# Binder substitutions against a YbhB/YbcL family protein

The target is a YbhB/YbcL family Raf kinase inhibitor-like protein from Halobacteriales.

Target sequence: MISRRSFVVATCGVLVAGCSSGSSGTTDTDTDEGPAGTTASTGDGTATTETGRTDPLTVSTSAFDDGESIPERYTGAGEDVSPPLTVESVPADAETLAVVVDDPDANDYLHWLIWNIPADRTEIPEGIPRTATVDSLDGARQGTNDFGGLGYRGPLPPTDDGPHTYRFTTVAVDTTLDVESGAGRDALESALDGRIVNRHRFTGEFEQ

Starting binder sequence: MKEKFYRLLAEFERRLKAKGDDEKMLEEFAKFKKDFYEKEKKYPDSERFYEDEYYWLNSLVRKFERSQ

A model of the two together, with the target as the first chain:
Amino acid sequence: MISRRSFVVATCGVLVAGCSSGSSGTTDTDTDEGPAGTTASTGDGTATTETGRTDPLTVSTSAFDDGESIPERYTGAGEDVSPPLTVESVPADAETLAVVVDDPDANDYLHWLIWNIPADRTEIPEGIPRTATVDSLDGARQGTNDFGGLGYRGPLPPTDDGPHTYRFTTVAVDTTLDVESGAGRDALESALDGRIVNRHRFTGEFEQ
Amino acid sequence: MKEKFYRLLAEFERRLKAKGDDEKMLEEFAKFKKDFYEKEKKYPDSERFYEDEYYWLNSLVRKFERSQ
């Protein structure tokens, strides 16, 4: 009766796979940075922030510092709106961005899935509507979170469980993805295969 | 969401009973179930209620998995 697959899929981690923070040129997928020894990339084997092939992706929020408390406004205990994101740097060959927010303390519970954000956006405003497409982000598409709805749903950890750590992972993508709105993590992961330019992660904590 | 929740609840119960020797987790799960059923009496048709409980059950499952 009970599907084992449902639980395994729920533990399908962040599409950027286990990168907890600081993806500024230190991604596990740097294999694209070193294939066939690209001659234009000097020092390719050491510092990814120093070469053009490993242009950094850096994303932050004005709402809280990396590793610190998420303000109640962005949680299920408050207004439950998405926090703002600032794209501080983006690889030159990125065409779009995707953002995944999940809770590894609840089996990588998916709180937000959004993709096809134009890579030239320096700000992603707070309060992205829970819609299939986001007009303000040039038709970016949102997926189904693990609560069963579209778009962002904020932290709401159990009251006696201590703080949970939430991962805000941004993925720089070399193309627009042909993934329909409402898709889940697995569909996005499949479409990202071979398309990831770089990743960045920051975290926030929340406790009820 | 109600169906997903009950499916996970049953699966986790089977896993805990098959393990059999994690008395603290068995006690914690029993408490979770008791609290869930009491709240369900108040919110039996609330989509939000089951969504929150499903999230919280996944937190408990993760706690069990980390203890292995």

Every structure and outcome here is computed; none comes from a binding experiment.

## Round 1: E28K/E51Q

What does E28K/E51Q do to the starting binder, our reference?

Prediction: The pair is about neutral, so the reference stays. Binder position 28, in helix 2, makes no lasting target contact. In helix 3, E51 forms a salt bridge with target R153; Q51 instead hydrogen-bonds to R153 and the target's F147 backbone, plausibly an even trade.

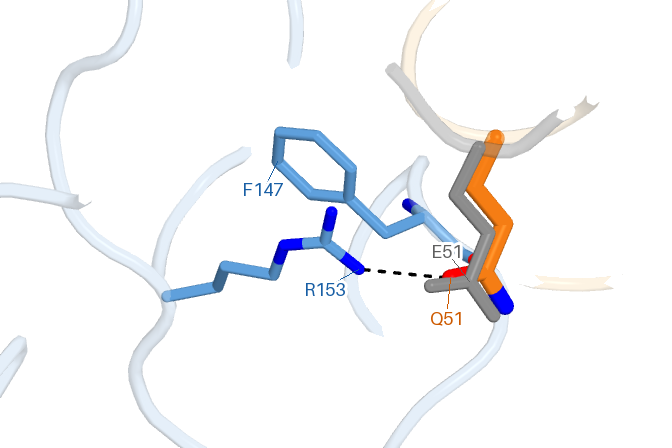
E51Q beside target F147 and R153, with the old side chain gray, the new one orange and target residues blue. In every panel, a dashed line is a polar contact in that particular model; the text goes by what most predictions agree on, which may be fewer bonds.

## Round 2: R48A/Y55F

How does R48A/Y55F, in helix 3, fare?

Prediction: Computed binding falls sharply, and the binder has no reliable placement. R48 lies against target R153 despite their like charges. Y55 nestles among target A106, Y109, F147, L156 and P157, hydrogen-bonding to D103, H111 and Y166. Phenylalanine lacks the hydroxyl, a likely cost, though R48A may contribute.

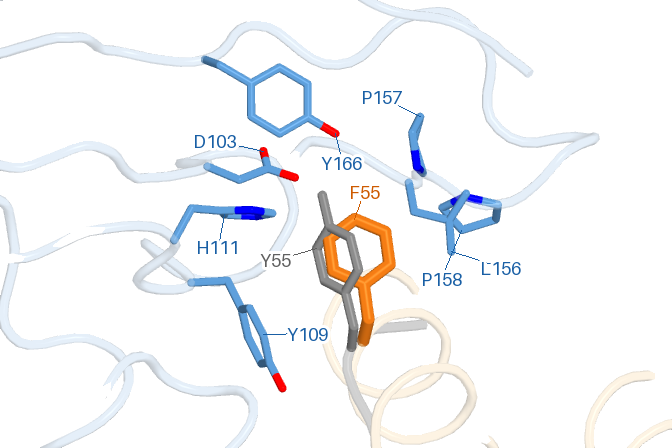
Y55F overlaid on the reference pose, near target D103, H111 and Y166.

## Round 3: E51Q/R62K

What follows from E51Q/R62K?

Prediction: The effect is positive, and this becomes the reference. Q51 hydrogen-bonds as before and rests against target F147 and R153. Further along helix 3, K62 keeps arginine's packing on the target's D105–N107 loop but loses its hydrogen bond to the P104 backbone. The contacts do not explain the gain, and neither substitution is tested alone.

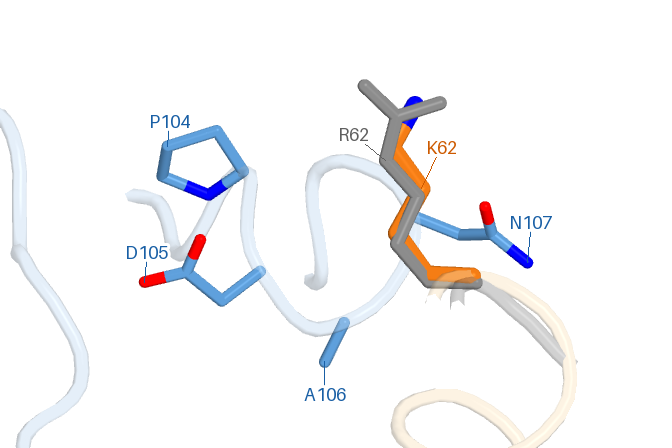
R62K beside target P104, D105, A106 and N107.

## Round 4: E40M/Y54H

What should we expect from E40M/Y54H?

Prediction: Computed binding goes up, and both substitutions join the reference. Position 40, in helix 2, has no persistent target contact either way. In helix 3, H54 preserves tyrosine's packing against target Y109 and adds a hydrogen bond to it. The smaller polar ring may suit this spot, although M40 could contribute indirectly.

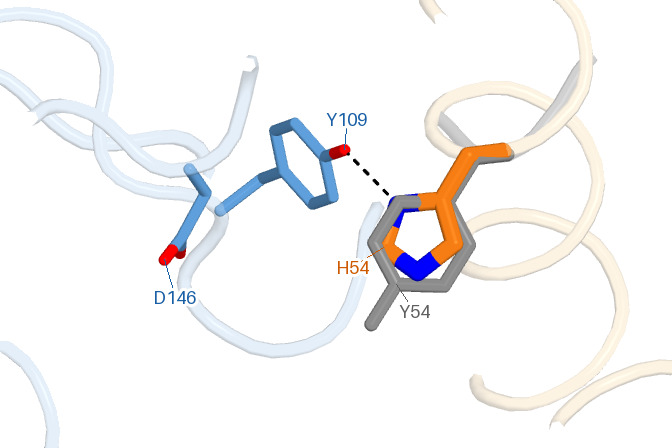
Y54H with target Y109 and D146.

## Round 5: Y6F/V61I

Where does Y6F/V61I take the design?

Prediction: Its effect is strongly negative. Position 6, in helix 1, makes no regular target contact, and position 61, in helix 3, only grazes target N107. Yet the binder shifts: its M1 and R48 leave target F147 and R153, while its N58 and S59 gain hydrogen bonds to N107 and D161. Binder E13 also approaches the like-charged D161. Altered packing within the binder may be responsible.

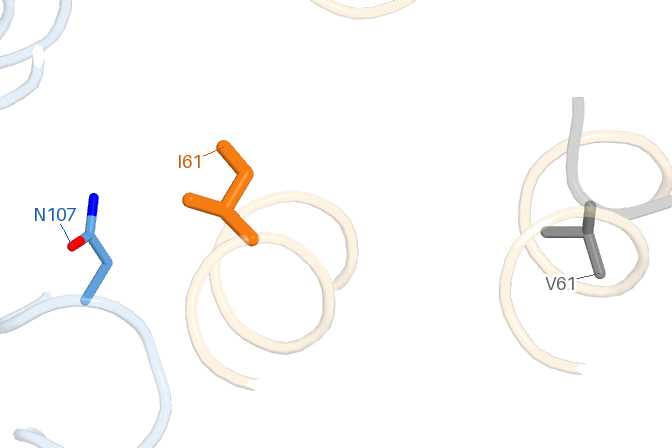
V61I near target N107, with the old binder superposed on the new pose.

## Round 6: R48K/S59H

What happens with R48K/S59H, in helix 3?

Prediction: The pair greatly impairs binding, leaving no trustworthy pose. Lysine keeps the charge R48 holds beside target R153. S59 sits against target P158, where histidine may be too bulky, but the two effects cannot be separated.

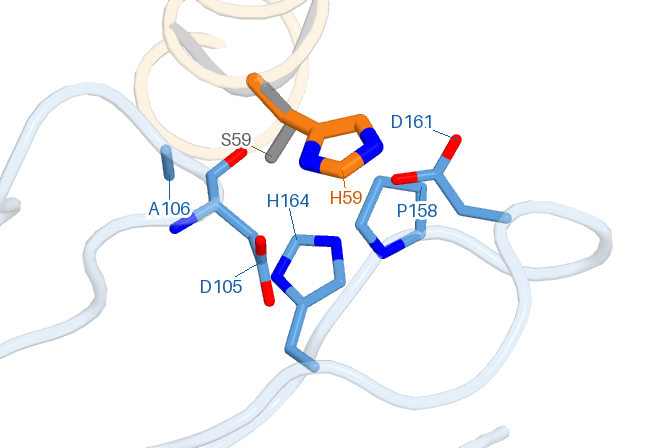
S59H overlaid on the reference pose, near target P158, D161 and H164.

## Round 7: Q51E/H54Y

How does Q51E/H54Y, restoring two starting residues, compare?

Prediction: Computed binding goes down and the pose moves. E51 regains its salt bridge with target R153, but the hydrogen bonds to the target's F147 backbone and Y109 disappear. Since binder M40 and K62 remain, this supports keeping Q51 and H54 as a pair.

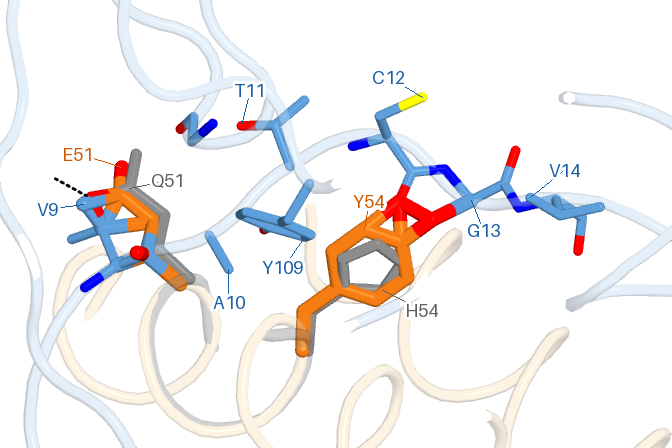
Q51E/H54Y with target V9–V14, Y109 and F147, the old binder superposed on the new pose.

## Round 8: K63T/E65Q

What comes of K63T/E65Q, late in helix 3?

Prediction: It is highly deleterious, and the binder's position becomes uncertain. K63 forms a salt bridge with target D161, which short, uncharged threonine cannot replace. E65 only brushes target N107, so the bridge seems the likelier loss.

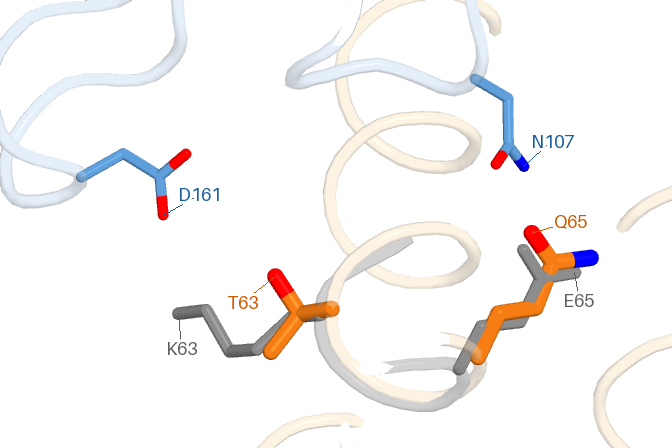
K63T/E65Q overlaid on the reference pose, with target N107 and D161.

## Round 9: D52P/Y55F

What is the effect of D52P/Y55F?

Prediction: Binding drops steeply, with no dependable pose. Proline removes the salt bridge between binder D52 and target R153 and may distort helix 3. F55 again lacks the hydroxyl for target D103, H111 and Y166. Either could suffice.

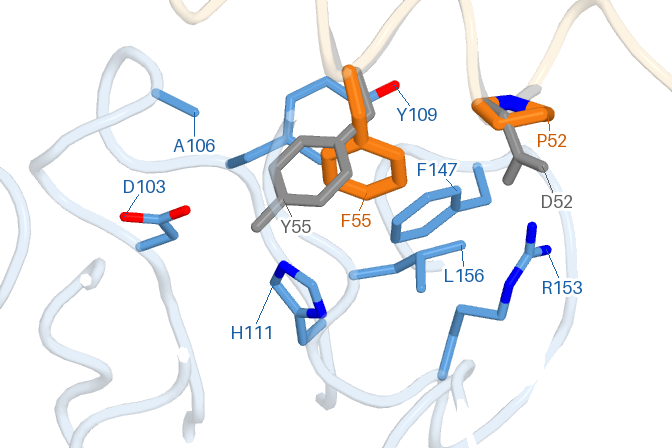
D52P/Y55F overlaid on the reference pose, near target D103, H111 and R153.

## Round 10: K62P/E65R

How does the binder respond to K62P/E65R?

Prediction: The effect is heavily negative, and no clear pose emerges. K62 lies along target D105, A106 and N107; proline lacks its reach and a backbone NH for the helix. E65R reverses a charge at the fringe of N107, with an unknown share in the loss.

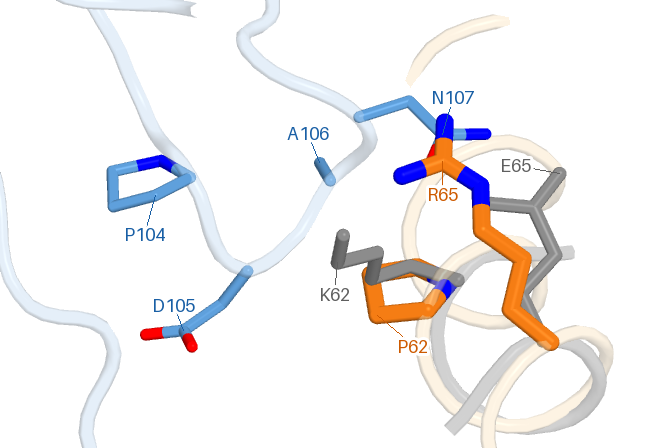
K62P/E65R overlaid on the reference pose, beside target P104–N107.

## Round 11: Y55L/K63F

What does Y55L/K63F bring?

Prediction: Binding is severely impaired, without a credible placement. Leucine offers neither Y55's ring nor its hydroxyl for target D103, H111 and Y166, and phenylalanine cannot form K63's salt bridge to target D161. Hydrophobic side chains appear to be poor replacements at these polar sites.

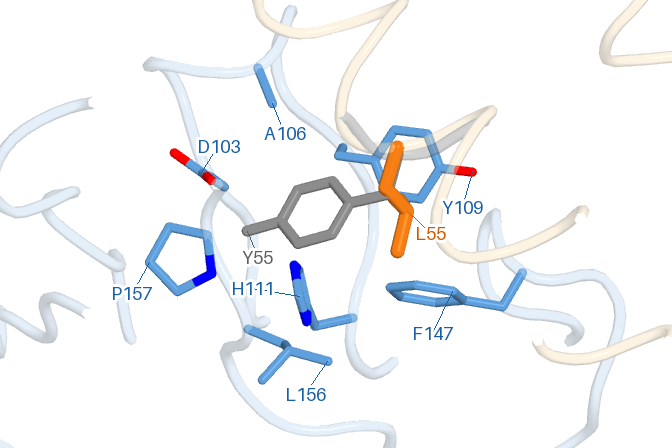
Y55L overlaid on the reference pose, among target D103, Y109, H111 and L156.

## Round 12: W56F/N58F

How does W56F/N58F, midway along helix 3, turn out?

Prediction: Computed binding plunges and the pose is unresolved. W56 packs against target P158 and hydrogen-bonds to the L156 backbone, which phenylalanine's ring cannot do. N58 fits against target A106 and Y109, where a large ring may crowd.

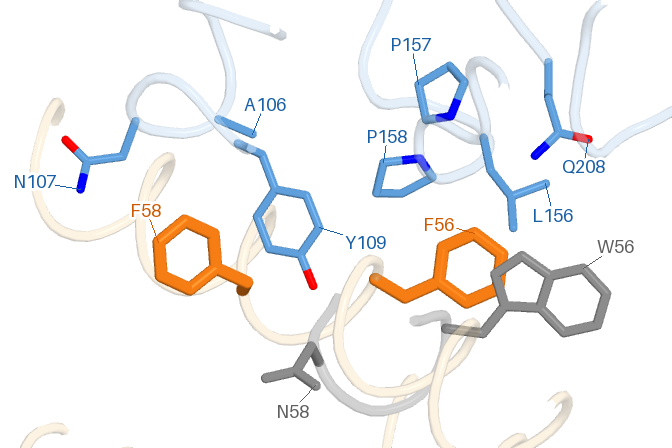
W56F/N58F with target A106, Y109, L156 and P158.

## Round 13: N58H/K62F

What changes with N58H/K62F?

Prediction: The pair is strongly deleterious. H58 still touches target Y109 but loses A106. F62 keeps lysine's loop contacts and adds target P104, while binder R66 loses its packing and salt bridge with target D105. The rings may disturb the fit along this loop.

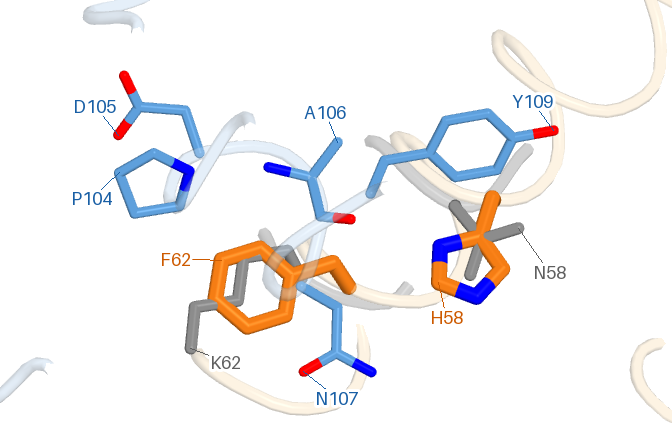
N58H/K62F beside target P104–N107 and Y109.

## Round 14: Q51M/E65K

What results from Q51M/E65K?

Prediction: Computed binding falls a long way, and the binder shifts. M51 packs against target F147 and R153 but lacks glutamine's hydrogen bonds to them. Binder K65 and N58 gain hydrogen bonds to target N107, while binder R48 and R66 lose packing on R153 and D105. As in round 5, new bonds to N107 apparently fail to compensate.

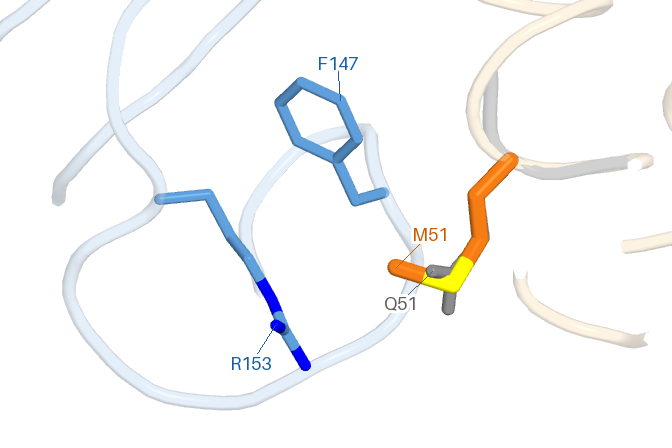
Q51M near target F147 and R153, with the old binder superposed on the new pose.

## Round 15: K4A/Y55F

Where does K4A/Y55F leave us?

Prediction: The effect is very negative, with no convincing pose. K4, in helix 1, only skims target D146. Y55F has now accompanied three different substitutions with the same result, suggesting that its lost hydrogen bonds to target D103, H111 and Y166 are the common cause.

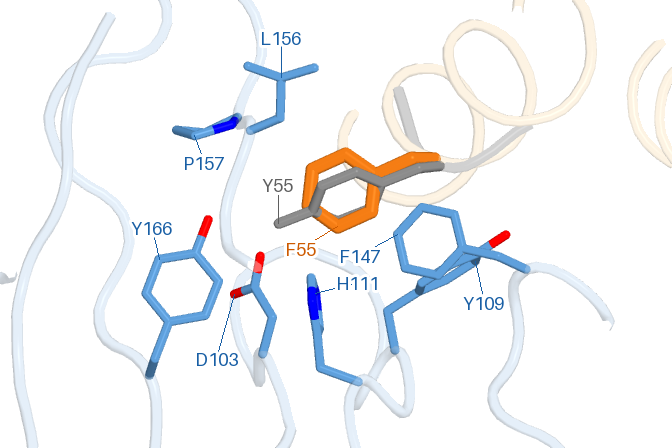
Y55F overlaid on the reference pose, among target D103, Y109, H111 and Y166.

## What this target wants

The best design is the round 4 reference, E40M/E51Q/Y54H/R62K, with predicted binding far better than the start and a confidently modelled interface.

Final binder sequence: MKEKFYRLLAEFERRLKAKGDDEKMLEEFAKFKKDFYEKMKKYPDSERFYQDEHYWLNSLVKKFERSQ

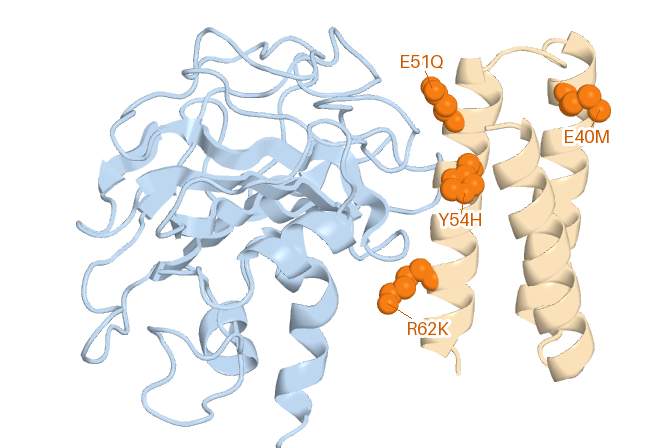
The final complex, target pale blue and binder pale orange, with side chains changed from the start as orange spheres.

The predictions favor an interface carried by binder helix 3 and centered on Y55, whose ring packs against the target while its hydroxyl meets D103, H111 and Y166. Around it, they favor hydrogen-bonding side chains: Q51 for target F147 and R153, H54 for Y109, and W56 for the L156 backbone.

They also favor keeping complementary charges, with binder D52 facing target R153, K63 facing D161 and R66 facing D105. Binder N58 and S59 seem best left small and polar, and position 62 long and positive.

The predictions disfavor helix 3 prolines, rings at binder positions 58, 59, 62 and 63, and hydrophobic replacements that remove hydrogen bonds. Even the mild-looking Y6F/V61I is costly in the model. Because every round pairs two substitutions, these preferences for single positions remain inferences.